Mutating an antibody Fv against YoeB

The target was a putative YoeB, a bacterial mRNA interferase. Its site combined an acidic loop near the N terminus, an adjoining strand, and a helical face bearing both hydrophobic and charged side chains. All structures and mutation effects described here were computed, not measured.

Target sequence: MMIETDKESEEYTFEYTKKYASDIVLHKKSGQKKLLDKIASFLEELSQHPITGTGQVEPLKGYSERNVYSRRIDKKHRLIYEVFEDKKRVALLSAYGHYDE

Starting Fv: VH: DVQLQESGPSLVKPSQTLSLTCSVTGDSVRDHFWSWIRKFPGNRLEYMGFVFNPESPFYNPSLKSRISITRDTSKNQYYLDLNSVTTEDTATYYCANFYGSYWGQGTLVTVSA VL: DIVLTQSPATLSVTPGNSVSLSCRASQSVQLNLHWYQQKSHESPRLLIKYTLFQASGIPSRFSGSGSGTDFTLSINSVETEDFGMYFCQQVDDRPRTFGGGTKLEIK

Folding the sequences together gives this model.
């Protein structure tokens, strides 16, 4: 297997929406330990390579020019995020539900 | 599973270069971002920098003219060079992965005449 | 550089009681804050990442909260192995910076 890890040295930083923050709090209050661990592993990957990795990364087409992606947390939930390559930022948009709630 | 271990001198004279090696097992140095952090007497921690792409490492601006962080993927090691040290550089030096989930045991380096 | 101010500098607690450790940032770091524990003669251990997530293997009695400039590490029912230093770290802006630490000691 070829190792393709020629990534930029610059890391991505996170921005947070109120929707994302409330989704995480909801998962914590519901005792969803495994789901939270999955989200945390996605954050590790997003800080280094936001459009590749685990969770069946898919670009979402309904966002016009925006670079919005999803990763699968489990059957019910997706992590939705937007990548700003020019600023090395990832905006975390939601972590609850599948598509538009 | 992933282990990091610092090695190098414990005593360095002022104006010399402090050189440390981090040996990594259980993961590939090529595949991740790798950091150096130091802890001064008095419990102050300082993030020194990291490397992933050897052509474009990150260095803390406070150290920029004196620091070099490099790697050798064939040896699965990465390195710290800190030039022109003074007694103010006396600290315990740690290697760690970028996320801070794996740390070496730390090595105390004393800068003294 | 973003300055993180931890308080109190020292916190004495009887095992079984709960405590809260404070970290305040000089500017908003949103949720980009980690917590570490460091016991004597050991390396730092990541406890909480991105304010809210327990690191792997960390007991549920450790939890993080806050956002923006005010952050809290909570330890419910402190155990004897919890005594040591605690540091917050911001990862919002370069360089990453650490707080000055809080020493948790037995009362």
């Amino acid at each position: 297997m070829m190792i393709e890890t020629d990534k930029e040295s610059e890391e991505y930083t996170f921005e947070y929406t109120k929707k994302y923050a409330s989704d995480i709090v909801l998962h914590k209050k519901s005792g969803q330990k495994k789901l939270l661990d999955k989200i945390a592993s996605f954050l590790e990957e997003l800080s280094q390579h936001p459009i590749t990795g685990t969770g069946q990364v898919e670009p979402l087409k309904g966002y016009s020019e925006r670079n919005v992606y999803s990763r699968r947390i489990d059957k019910k939930h997706r992590l939705i995020y937007e990548v700003f390559e020019d600023k090395k930022r990832v905006a975390l948009l939601s972590a609850y539900g599948h598509y538009d709630e | 599973d992933v282990q990091l271990q610092e090695s190098g001198p414990s005593l360095v004279k002022p104006s010399q270069t402090l050189s440390l090696t981090c040996s990594v097992t259980g993961d590939s140095v090529r595949d991740h971002f790798w950091s150096w952090i130091r802890k001064f007497p008095g419990n102050r921690l300082e993030y020194m920098g990291f490397v992933f792409n050897p052509e474009s490492p990150f260095y803390n601006p406070s150290l920029k003219s004196r620091i070099s962080i490099t790697r050798d993927t064939s040896k699965n090691q990465y390195y710290l060079d800190l030039n022109s040290v003074t007694t103010e550089d006396t600290a315990t030096y740690y290697c760690a992965n970028f996320y801070g989930s794996y740390w070496g045991q730390g090595t105390l380096v004393t800068v003294s005449a | 550089d973003i300055v993180l101010t931890q308080s109190p500098a020292t916190l004495s607690v009887t095992p079984g009681n709960s405590v809260s450790l404070s970290c305040r940032a000089s500017q908003s770091v949103q949720l980009n804050l980690h917590w570490y524990q460091q016991k004597s003669h050991e390396s730092p251990r990541l406890l909480i990442k991105y304010t809210l997530f327990q690191a792997s293997g960390i007991p549920s009695r450790f939890s993080g909260s806050g956002s923006g400039t005010d952050f809290t590490l909570s330890i419910n029912s402190v155990e004897t192995e919890d005594f040591g230093m605690y540091f917050c770290q911001q990862v919002d802006d370069r360089p990453r910076t650490f707080g000055g630490g809080t020493k948790l000691e037995i009362k």

Numbering is sequential along each chain. Binder residues are marked VH or VL; unmarked residues belong to the target. The starting Fv served as the first working design.

1. VL K49W left the predicted hold on the target far looser than the working design's. This framework lysine had only grazed A40, whereas tryptophan packed against A40 and E44. The added contact did not explain the loss, though a bulky, neutral ring may suit the acidic E44 less well than lysine.

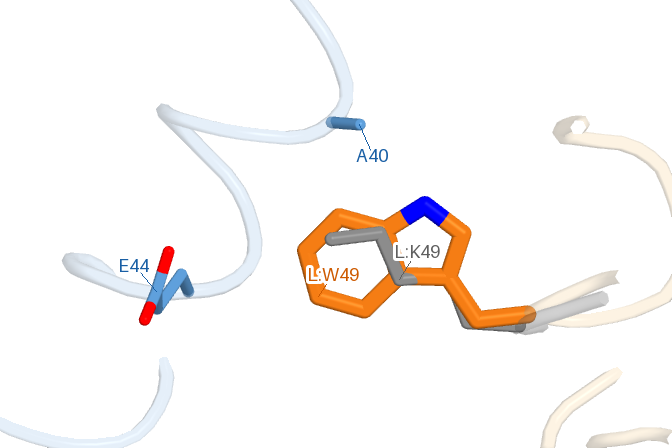
VL K49W beside A40 and E44, with the old side chain gray, the new one orange and target residues blue. Throughout, dashed lines are the polar contacts of just the one model drawn; a bond that most other predictions lack is treated as absent in the text.

2. The VH D31N and VL L31V variant was computed to be strongly detrimental. VH position 31, in CDR-H1, had no steady contact either way. In CDR-L1, valine still packed on Y16, but VL Q30 lost its hydrogen bond to the F14 backbone and VL N32 lost its bond to Y16. The shorter, branched side chain may have unsettled its neighbors, although it was not tested alone.

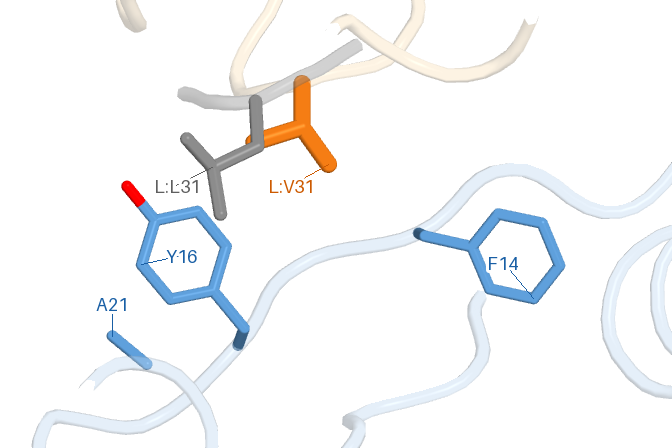
VL L31V with F14, Y16 and A21.

3. The binder bearing VH F33L outperformed the working design in prediction and replaced it. Leucine kept this CDR-H1 position's packing on S9, E10 and Q48. VH F98 gained packing on Q48 and VL R94 on E11, while VH Y99 lost a hydrogen bond to the E44 backbone. The smaller side chain perhaps let nearby residues settle closer.

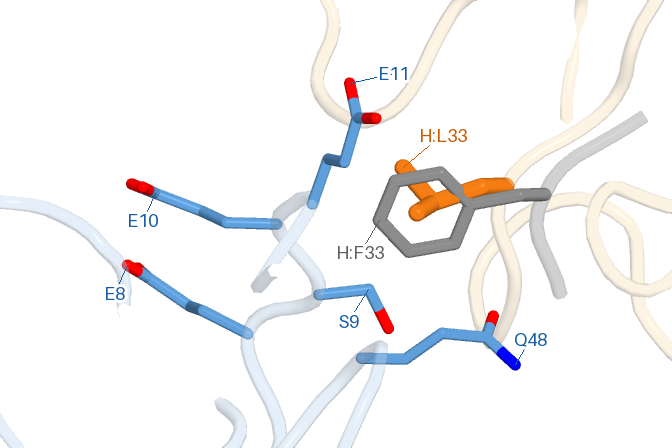
VH F33L with E8, S9, E10, E11 and Q48.

4. VL R96E appeared highly detrimental to predicted binding. The CDR-L3 arginine had made only marginal contact with E11, but glutamate put a negative charge beside that acid. Repulsion was the likely cause, and new polar contacts with E44 and Q48 elsewhere did not compensate.

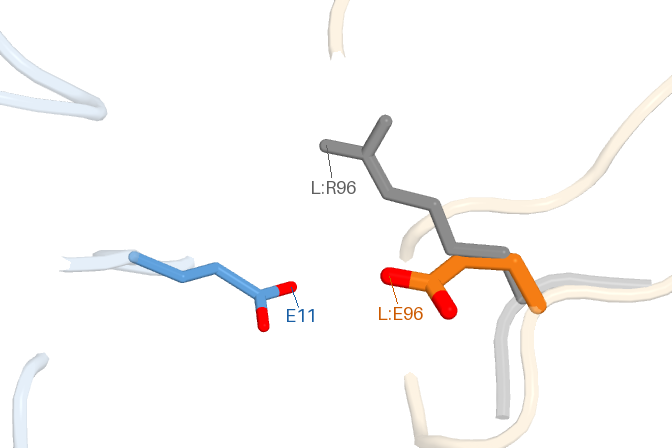
VL R96E beside E11.

5. VH S101N with VL L52D greatly loosened the modelled hold. VH position 101, in CDR-H3, stayed at the fringe of E44. In CDR-L2, leucine had packed on I24 and hydrogen-bonded to K28 through its backbone. Aspartate traded both for a salt bridge with K28, and the pose shifted. Charge was probably a poor substitute for hydrophobic cover on I24.

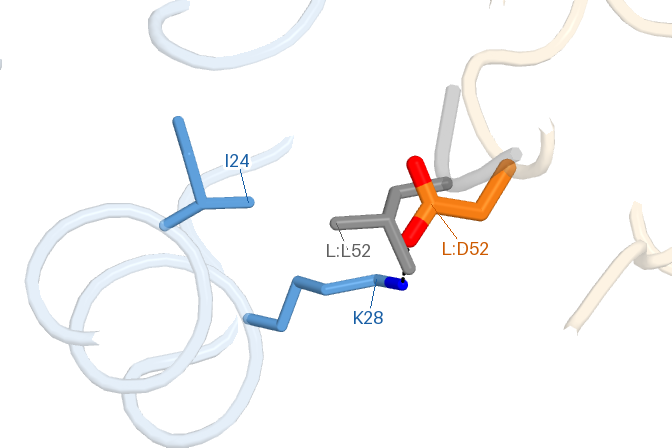
VL L52D with I24 and K28.

6. For VL Y50I/L52Q/D92I/R96H, the computed verdict was strongly unfavorable. No reliable pose emerged, so the new contacts were unknown. The mutations altered CDR-L2 residues that had packed on F14, L43 and I24, along with CDR-L3 residues lying near T13, F14 and E11. None could be blamed individually.

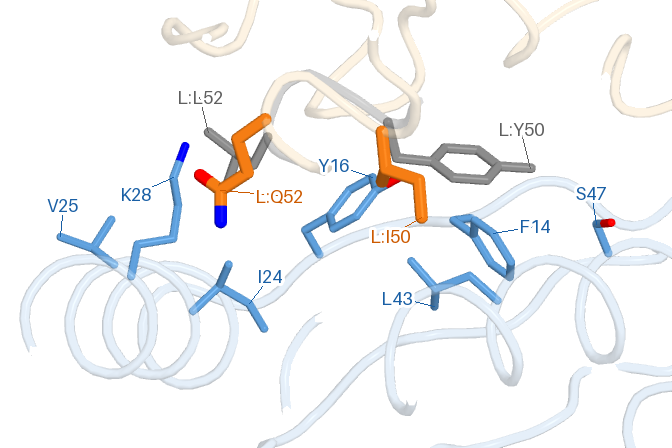
VL Y50I/L52Q laid onto the earlier design's pose, with F14, Y16, I24, V25, K28, L43 and S47.

7. The binder bearing VH L33K/F52Y/Y99G and VL L31F fell far below the working design in prediction. Lysine hydrogen-bonded to the E10 backbone but gave up leucine's packing on E10 and Q48. In CDR-H2, tyrosine packed on E8 and S9 instead of S9 and E10. Glycine removed most of the CDR-H3 contact with E44, while VL F31 still packed on Y16. Lost packing at VH 33 and 99 was a plausible, unisolated cause.

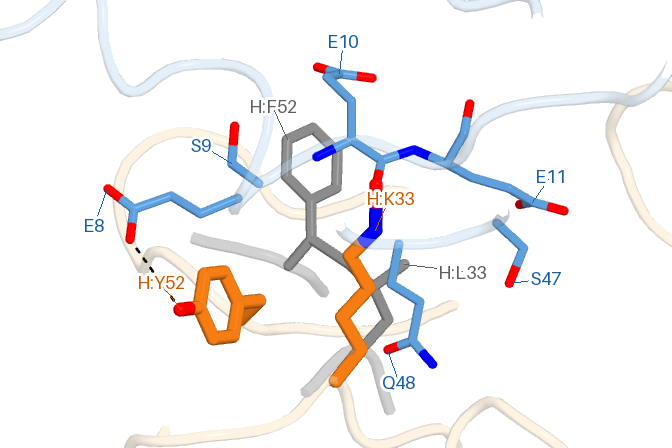
VH L33K/F52Y with E8, S9, E10, E11, S47 and Q48.

8. VH F52R with VL Y50F appeared inconsequential for predicted binding, and the working design stayed. Arginine exchanged packing on S9 and E10 for a salt bridge with E10. VL F50 packed on F14 and L43 as tyrosine had, suggesting that the ring mattered more than its hydroxyl, unless the two mutations offset each other.

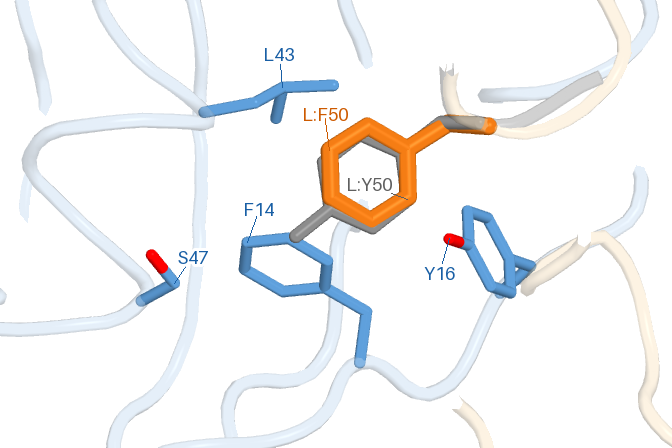
VL Y50F with F14, Y16, L43 and S47.

9. VH F98Y with VL V91H left the predicted hold looser. In CDR-H3, tyrosine added a hydrogen bond to E11 but no longer packed on Q48. VL position 91, in CDR-L3, only brushed T13 before and after. Either polar group may have cost more to bury than it returned.

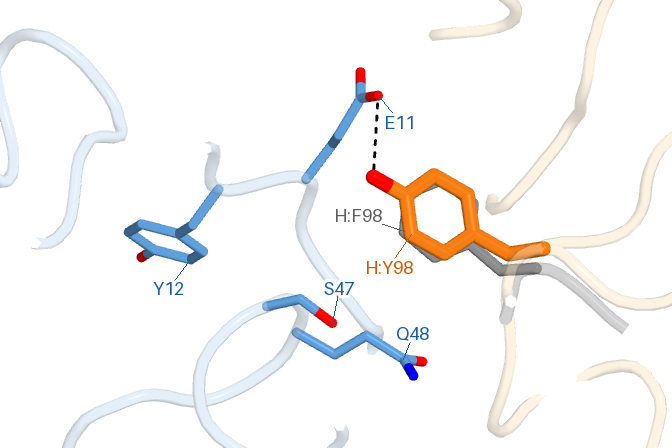
VH F98Y with E11, Y12, S47 and Q48.

10. The VL N32E variant was computed to be severely detrimental. This CDR-L1 asparagine had hydrogen-bonded to both Y16 and the F14 backbone. Glutamate kept the Y16 bond and packed on both residues, but lost the backbone bond; VL L52 also lost its bond to K28. An amide can donate a hydrogen bond and a carboxylate cannot, which probably mattered against this strand.

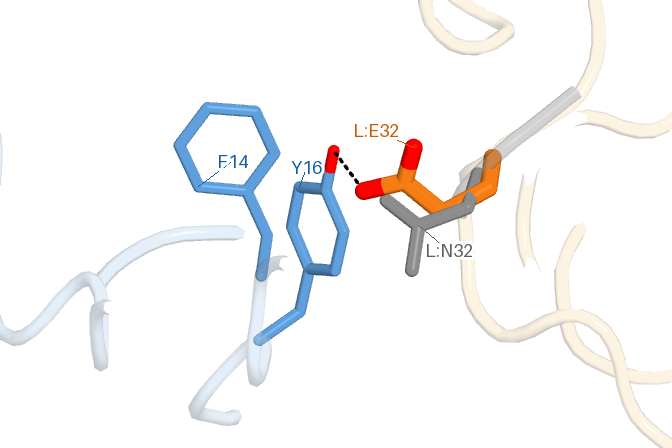
VL N32E with F14 and Y16.

11. The binder bearing VH F52Y/F98L did better in prediction and became the working design. Tyrosine kept the packing on S9 and E10 and added a hydrogen bond to E10. Leucine packed on E11 but not Q48. Elsewhere, VL R96 formed a salt bridge with E11 and VL Q54 hydrogen-bonded to K33. A hydroxyl plausibly suited the polar loop, though it had not rescued variant 7.

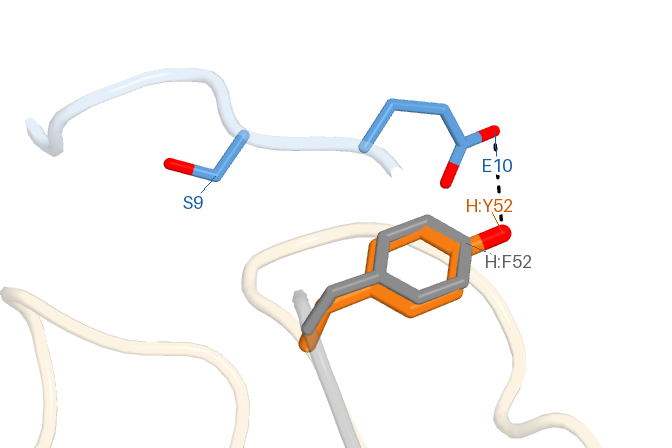
VH F52Y with S9 and E10.

12. VH Y99R with VL Y50R/L52P/F53W appeared very damaging to predicted binding, and the model gave no trustworthy pose. VL F53, in CDR-L2, had packed against I24, L36, I39, A40 and L43. Enlarging it, charging VL 50 and removing the backbone NH at VL 52 could each have disrupted this hydrophobic patch. Arginine's effect near E44 could not be read.

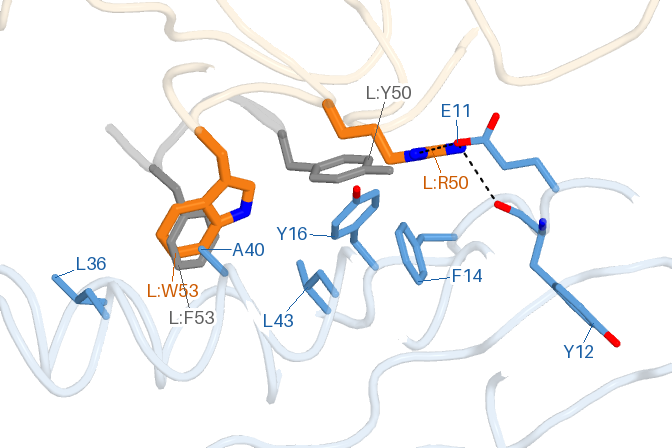
VL F53W/Y50R with E11, Y12, F14, Y16, L36, A40 and L43.

13. VH E55Y/Y99H with VL F53M/D92E loosened the modelled hold. VH position 55, in CDR-H2, made no steady contact either way. Histidine kept the packing on E44 and added hydrogen bonds to S47 and Q48, and VL E92 formed a salt bridge with R89. Methionine, however, missed L43. Polar gains may have failed to offset a less completely filled hydrophobic patch.

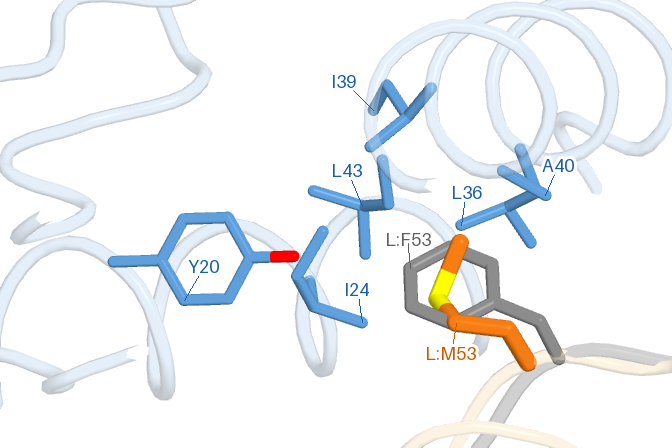
VL F53M with Y20, I24, L36, I39, A40 and L43.

14. For VH D31S/P57K/Y99T with VL D92Q, the computed verdict was beneficial, and this became the working design. Threonine still packed on E44 and added a hydrogen bond to it. VH positions 31 and 57 (CDR-H2) had no steady contacts, and VL Q92 remained peripheral. VH R30 newly engaged E4 and T5, while VH Y52 lost its packing on E10. Removing two acids and adding a lysine may have suited the acidic site, but no mutation was isolated.

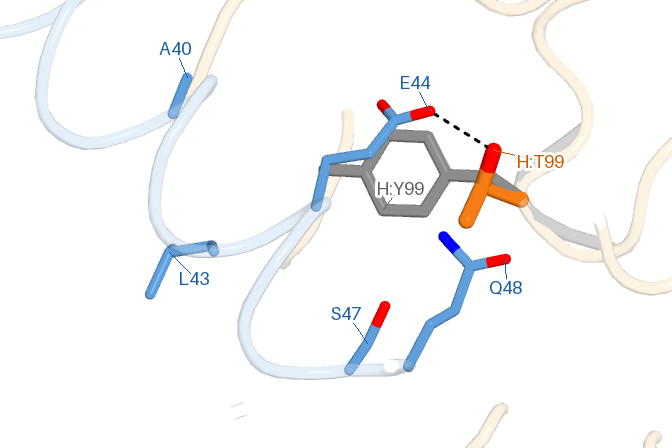
VH Y99T with A40, L43, E44, S47 and Q48.

15. The binder bearing VH L98F performed like the working design in prediction and was not kept. Phenylalanine packed on E11 and regained Q48, while VH R30 lost its contacts with E4 and T5. Either hydrophobic residue seemed to serve, hinting that VH F52Y had mattered more in variant 11.

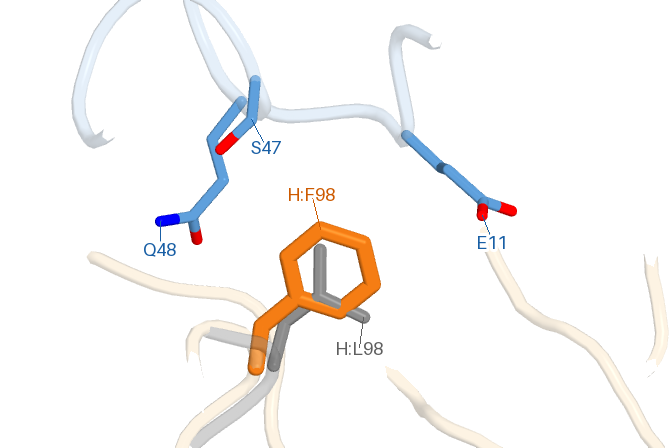
VH L98F with E11, S47 and Q48.

Variant 14 was the best overall, carrying VH D31S/F33L/F52Y/P57K/F98L/Y99T and VL D92Q. It was predicted to bind far better than the starting Fv, with a confidently modelled interface.

Final Fv: VH: DVQLQESGPSLVKPSQTLSLTCSVTGDSVRSHLWSWIRKFPGNRLEYMGFVYNPESKFYNPSLKSRISITRDTSKNQYYLDLNSVTTEDTATYYCANLTGSYWGQGTLVTVSA VL: DIVLTQSPATLSVTPGNSVSLSCRASQSVQLNLHWYQQKSHESPRLLIKYTLFQASGIPSRFSGSGSGTDFTLSINSVETEDFGMYFCQQVQDRPRTFGGGTKLEIK

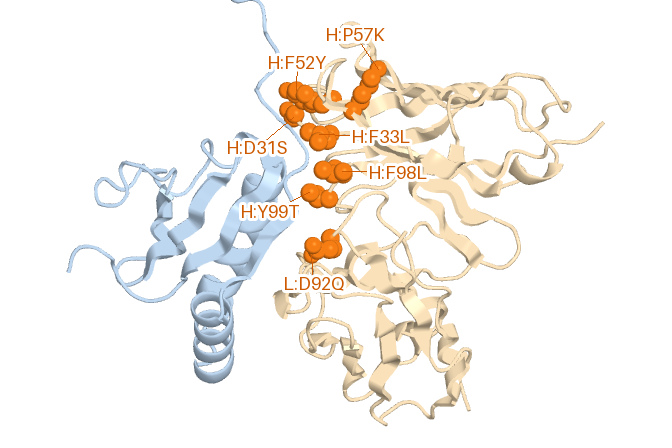
The final complex, with the target pale blue, the binder pale orange and side chains differing from the start shown as orange spheres.

Against the helical face, the predictions favored hydrophobic side chains in CDR-L2: an aromatic ring at VL 50 for F14 and L43, leucine at VL 52 for I24, and phenylalanine at VL 53. Along the strand, they favored VL L31 on Y16, with the amides of VL Q30 and N32 bonding to the F14 backbone.

Around the acidic loop, the preferred design combined packing from VH L33, VH Y52 and leucine or phenylalanine at VH 98 with positive charge: VH R30 and R71 for D6, and VL R94 and R96 for E11. It met E44 with VL K49 and VH T99. The predictions disfavored an acid at VL 32 or 96 and tryptophan at VL 49. Less certainly, since those mutations came in groups, they also disfavored trading CDR-L2 packing for charged or polar contacts.